# Designing a minibinder for a RES domain-containing protein

The target is a RES domain-containing protein from Burkholderiaceae, or possibly one domain of it.

Target sequence: MPKQLEESVPSAEKILLALGCRTYTYELDTEFIRASYDAKYVKTASPFKAHRFGPPLEFVKNDGTLEFNWLYMATNALVAVWESQLVVNNRGAGNGYHITRKAIESGVIARIRVNRSLSLWNLGEDHCSRLGIHDIVSSRDHESCQWLGYRIRQAMLSIDARSRPDGFVYPSRRVKGLPALAIADWAVVDLFANAEVVIEPLVHSDIHAYLSADPLLTNPPEVDAPRLVV

Starting binder: MNVLEEAVAYFKAAGKDSWDFVLDHDGDEYWTTVSRDGDNYLFEALYADAPPDPDIDEYLARFRYDPSDPDALDRFLSRLQ

Here is the predicted structure of the unmutated complex.
């Protein structure tokens, strides 16, 4: 961990103390939403792409694969499309937003009905403040958030595997006031073994229809930069 | 000369802290930035119409390019998938 982060990212022991008794439980048959650039990515935590809760770049193995990862999902489609960056802002404040060309081409919405309960640590409410990490969780600074994700994982791994949480719930940075979920890689296989999954193209979905009615939605912008072809 | 070697050559010629380009691979376009990473290079990529903002918290790929690695291009391309 970079030395400047040692005071801002809590230890695994302090995280366990704060969150270990603050589990949020989703009942069986709860429906979750995952937005993805391709149907083949719905059921896997990426072995190659780190996201906001890590791993840090230091945990990329020599073969380019990640030491660990999280699988991200939400309780509604709006959070899902913003958190997955299928939907992104245009350059310049107030200039609107768009659905990326790749998301239009191959993006999907997955509805995931989980036939068991999920036990998640809760970073909502005042728990980020109790840990002094509100700025990290709200920040676009991925390095601090990735090291926080690493320390959360260490705290969870210190618990016996049979009592270990399935991940954590946190406030969405993109959609204020709504939560997002990070599912631990050890829980992903079992989650999907106990789930009914319905996948539809983004462009055929209710969320696409909703976004298409927004006057701030634009076409994807033209890209003006030197081009290199593989 | 492969595309990573080409990008490094343009980056060096530009004389800047980073160099941006669009990578075209099988019709998919990626906004890509190359910068110095010690003795090596860092490639960071998004879909081309995503905002080219260095504060984006979720890249498609962040790749440490070692010019002496004969498999570097294949490793980089695998991260775009």

Nothing here was tested at the bench: all structures and effects on binding are computed predictions.

## 1. What do the binder mutations D24→N, D49→E and Y59→D do?

The variant ranks worse than the starting design. Before mutation, D24 forms a strand-to-strand link with the target and a salt bridge to its R227, loop residue D49 hydrogen-bonds to target H98 and R101, and Y59 grazes target K49. The variant cannot be placed reliably, so its new contacts are unknown.

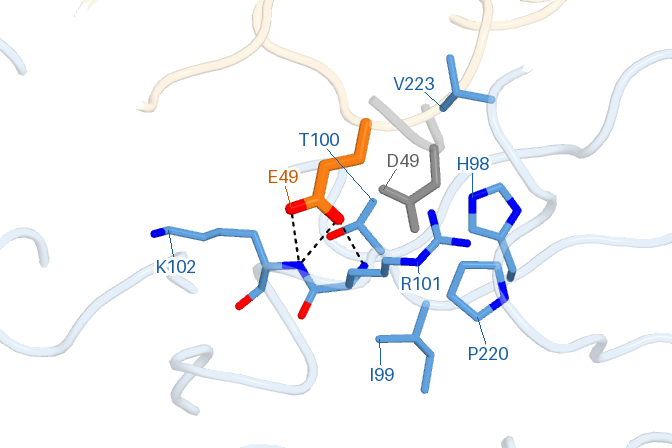
D49→E near target H98, T100 and R101, with the old side chain gray, the new one orange and target residues blue. Dashes in these pictures mark polar contacts in a single prediction; the text follows the consensus of the predictions, so the two can differ.

## 2. How do L60→F, R64→F and R75→E fare?

The modelled interface deteriorates. On the binder's fourth strand, L60 rests against target K49, which F60 only brushes, and position 64 shifts from target L57 to V60 and G64. Helix position 75 loses its faint contact. The rings may fit poorly, but no mutation is isolated.

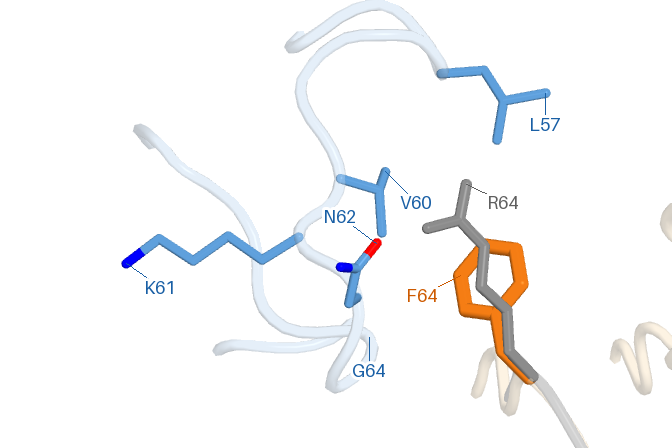
R64→F near target L57, V60 and G64, with the old binder overlaid on the new pose.

## 3. What happens with Y10→S, W19→L and R79→K?

This combination is predicted to diminish binding. The binder's Y10 and W19 both cover target L228, and their smaller replacements make no lasting contact. K79 touches target G64 but lacks the arginine's hydrogen bond. Lost aromatic cover is a plausible cause.

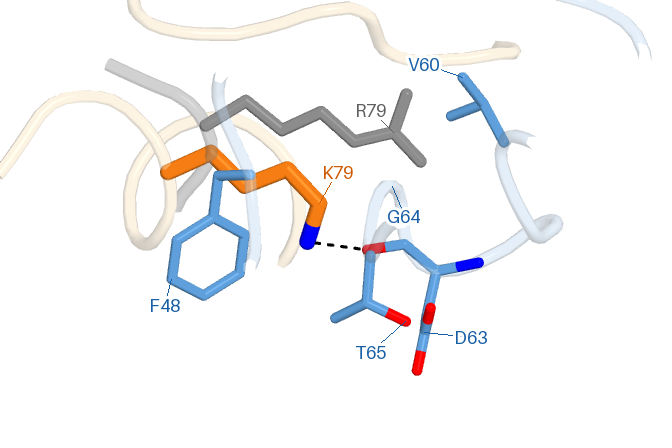
R79→K beside target F48, D63 and G64.

## 4. What is the effect of Y47→D?

It ranks far worse. On the binder's third strand, Y47 lies against target Y37 and K102. The variant has no dependable placement, but a short, charged aspartate probably cannot replace the ring's broad surface.

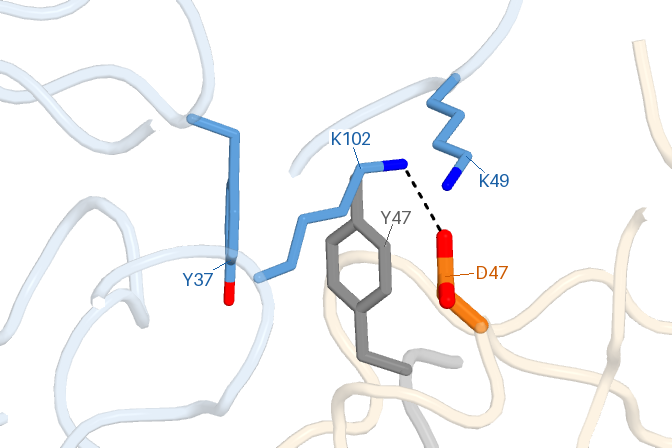
Y47→D among target Y37, K49 and K102.

## 5. Where do H25→D, D49→N and P52→R lead?

They lead to a design that ranks worse. Binder position 25 still touches target V230, while R52 finds no steady partner. N49 keeps the backbone hydrogen bond to target H98 but loses the aspartate's contacts with T100 and R101, which may contribute to the setback.

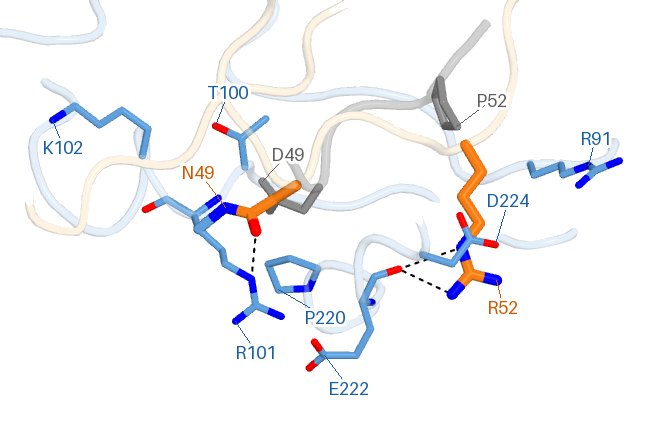
D49→N and P52→R near target R91, T100, R101 and P220.

## 6. What does D24→E do alone?

The ranking is essentially unchanged, so the starting design remains the running best. E24 keeps the backbone hydrogen bonds to target L228 and V230 but lacks the salt bridge to R227. That pairing may matter more here than the side-chain bridge.

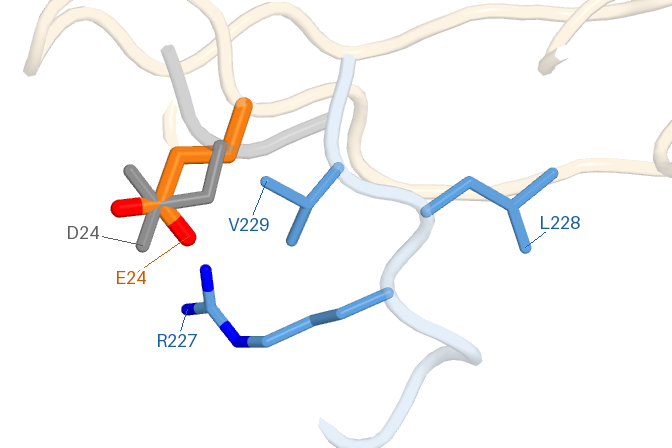
D24→E beside target R227, L228 and V229.

## 7. How do A7→Y, W19→F and E58→H compare?

Predicted binding diminishes. Originally, the binder's A7 skims target L228, W19 covers P226 and L228, and loop residue E58 leans on H51 and Q85. The variant's position is too uncertain for contacts to explain the result.

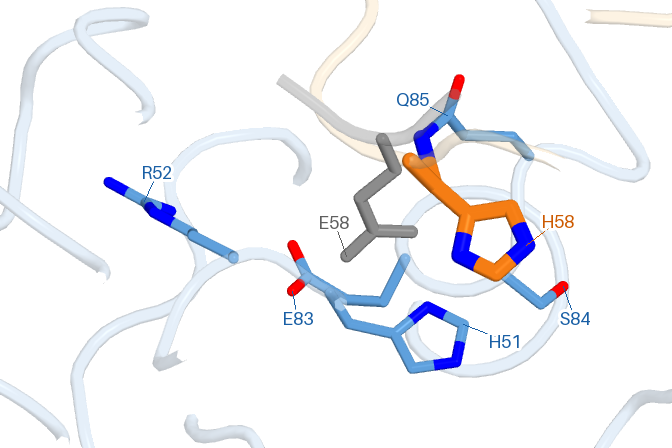
E58→H near target H51, R52 and Q85.

## 8. What if D24→E joins A50→Q and P52→Q?

The modelled interface improves, and this becomes the running best. E24 now keeps both the strand pairing and the salt bridge to target R227. In the binder's loop, Q50 extends alanine's light touch on target V88 to Y37, Q85 and T100, while Q52 has no stable contact. Since D24→E alone was neutral, the loop mutations probably contribute, though neither is isolated.

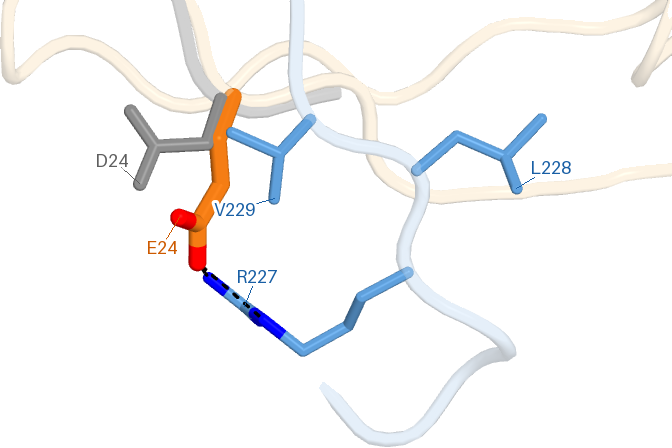
D24→E alongside target R227, L228 and V229.

## 9. What follows from E24→A, D49→E and D53→T?

The design ranks far worse than the running best. Alanine cannot reproduce E24's salt bridge to target R227, and a longer side chain may disturb D49's bonds to target H98 and R101. D53 only grazes target R140 beforehand. Without a trustworthy modelled complex, the blame cannot be divided.

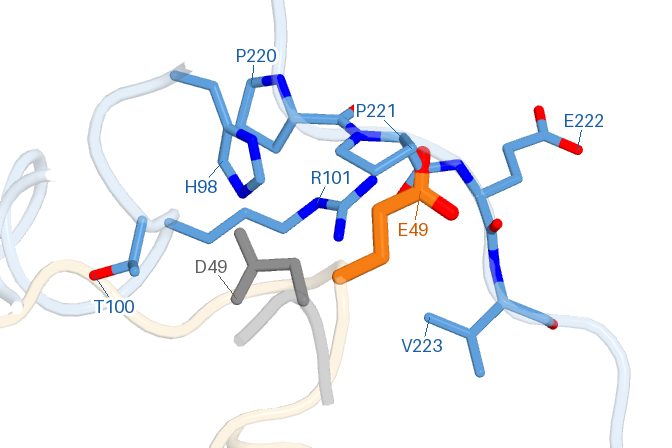
D49→E near target H98, T100 and R101, with the variant overlaid on the earlier design's pose.

## 10. How does Y47→D fare on the running best?

Predicted binding diminishes sharply, as in round 4. The tyrosine again starts out against target Y37 and K102, and the variant again cannot be placed with confidence. The altered loop does not appear to compensate for the missing ring.

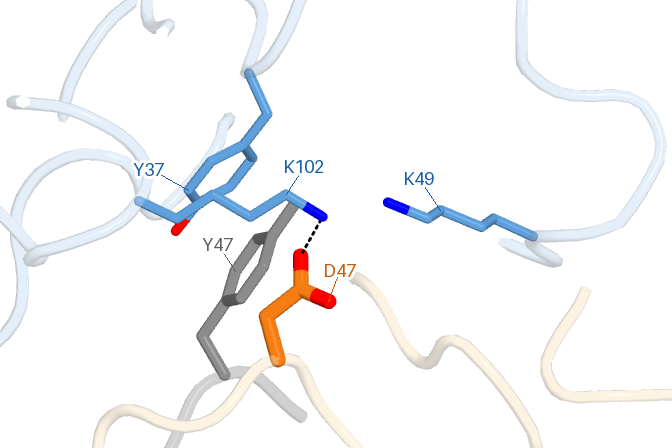
Y47→D near target Y37, K49 and K102.

## 11. What does E58→S bring?

It is predicted to boost binding greatly and is carried forward. E58 simply rests against target H51 and Q85, whereas serine keeps the H51 contact and hydrogen-bonds to Q85. The binder's Q50 also gains hydrogen bonds to target Y37 and Q85, and its Q52 reaches target N90. A smaller, uncharged residue seems to let the loop settle.

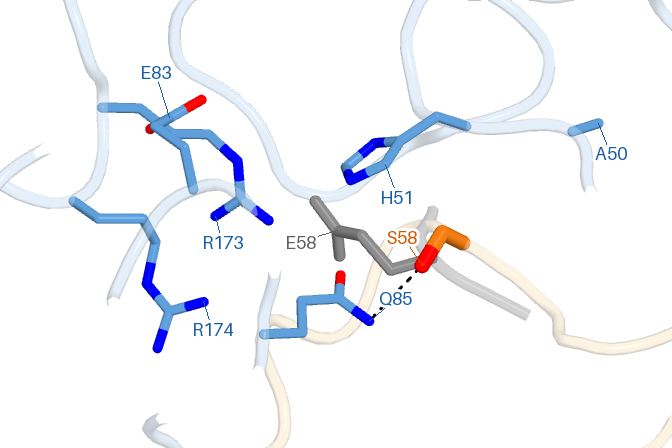
E58→S near target H51, Q85 and R173.

## 12. What comes of D53→E?

The modelled interface deteriorates badly. In the running best, D53 nestles against target V88 and N89, hydrogen-bonds to N89 and forms a salt bridge with R174. Glutamate trades all this for a bridge to target R140, and the binder's Q50 and D57 lose hydrogen bonds to target Q85. With charge unchanged, the extra length probably displaces the loop.

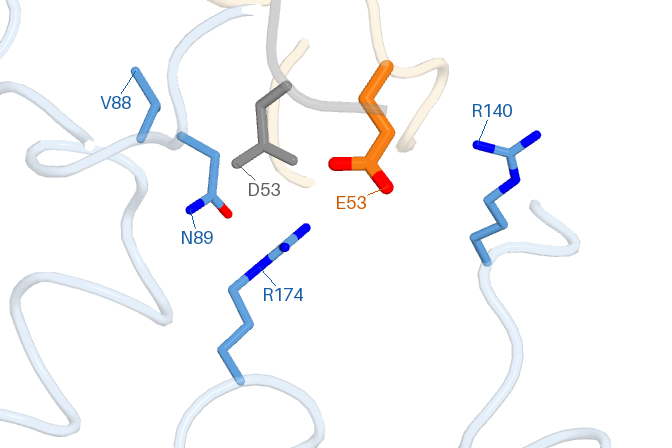
D53→E among target V88, N89, R140 and R174.

## 13. How does Y47→E perform?

This variant ranks far worse. E47 still touches target Y37 and gains a salt bridge to K49, but leaves K102. The binder's D49 and Q50 also lose hydrogen bonds. Like aspartate, glutamate appears a poor substitute for the ring.

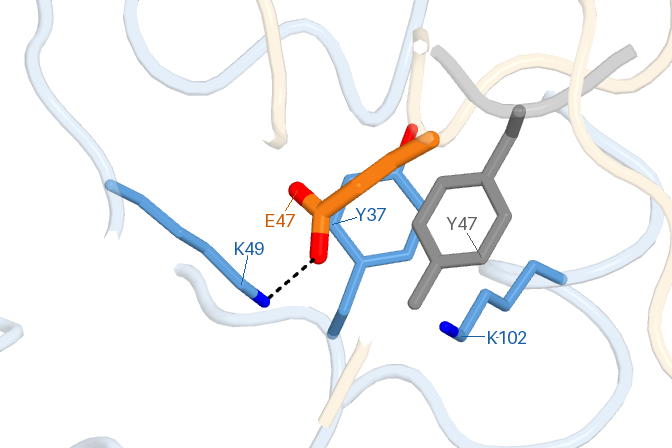
Y47→E beside target Y37, K49 and K102.

## 14. What do E6→Q and S58→G do together?

The pair ranks better and becomes the running best. In the binder's first helix, Q6 touches target L228 as E6 did. G58 gives up serine's hydrogen bonds to target Q85 and only skims A50, H51 and H142. These contacts do not explain the gain; glycine's flexibility or the lost charge at position 6 could contribute.

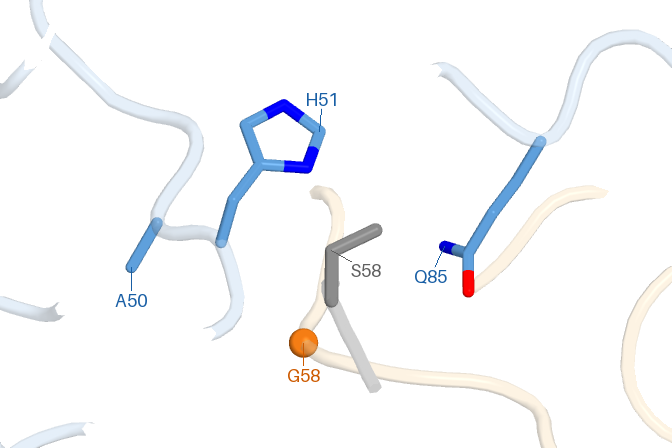
S58→G near target A50, H51 and Q85.

## 15. What results from D55→V and R62→I?

Binding is predicted to diminish. Loop residue D55 has a salt bridge to target R140 and a backbone hydrogen bond to R173; valine merely rests against target R140, D141 and H142. I62 preserves arginine's contact with target L57. The lost polar bonds are the likelier cause, though this round cannot separate the mutations.

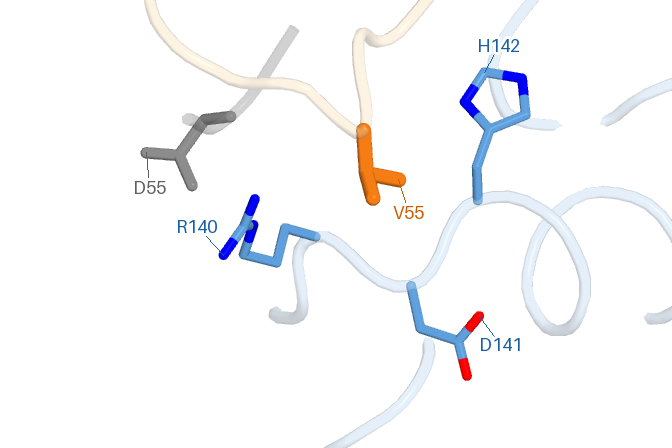
D55→V near target R140, D141 and H142, with the old binder overlaid on the new pose.

## 16. What does F21→W change?

The design ranks worse. On the binder's first strand, either ring contacts target P226 and L228, but with tryptophan the binder's Y10 loses contact with L228. The larger ring may crowd its neighbor.

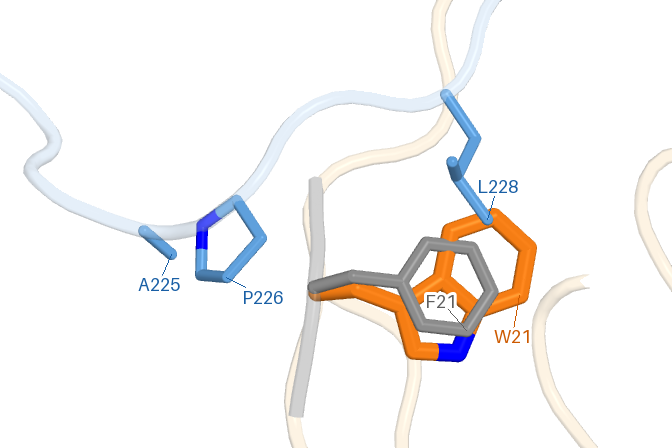
F21→W beside target A225, P226 and L228.

## The overall best and what the predictions favor

The round 14 design is best overall, carrying E6→Q, D24→E, A50→Q, P52→Q and E58→G. It ranks far better than the start, and its interface is confidently modelled.

Final binder: MNVLEQAVAYFKAAGKDSWDFVLEHDGDEYWTTVSRDGDNYLFEALYADQPQDPDIDGYLARFRYDPSDPDALDRFLSRLQ

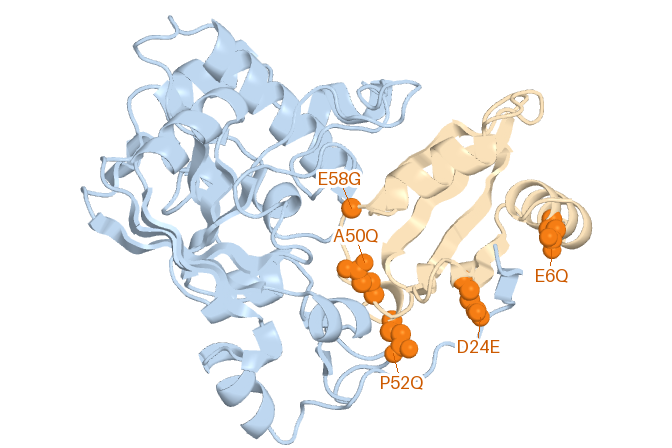
The final complex, with the target pale blue, the binder pale orange and side chains that differ from the start as orange spheres.

The predictions favor a binder strand that pairs with the target's P226–V230 stretch through positions 22 and 24, with either acid at 24. The binder's aromatic Y10, W19 and F21 cover target L228, and phenylalanine is preferred to tryptophan at 21. Tyrosine at 47 suits target Y37 and K102, while both acids fare badly there.

In the binder's loop, the predictions favor aspartates: D53 for target N89 and R174 and, on less direct evidence, D49 for R101 and D55 for R140. Binder Q50 supplies hydrogen bonds to target Y37 and Q85, and position 58 does best small and uncharged. Avoid lengthening D53, stripping aromatic cover from target L228, or assuming that a new salt bridge repays lost shape fit.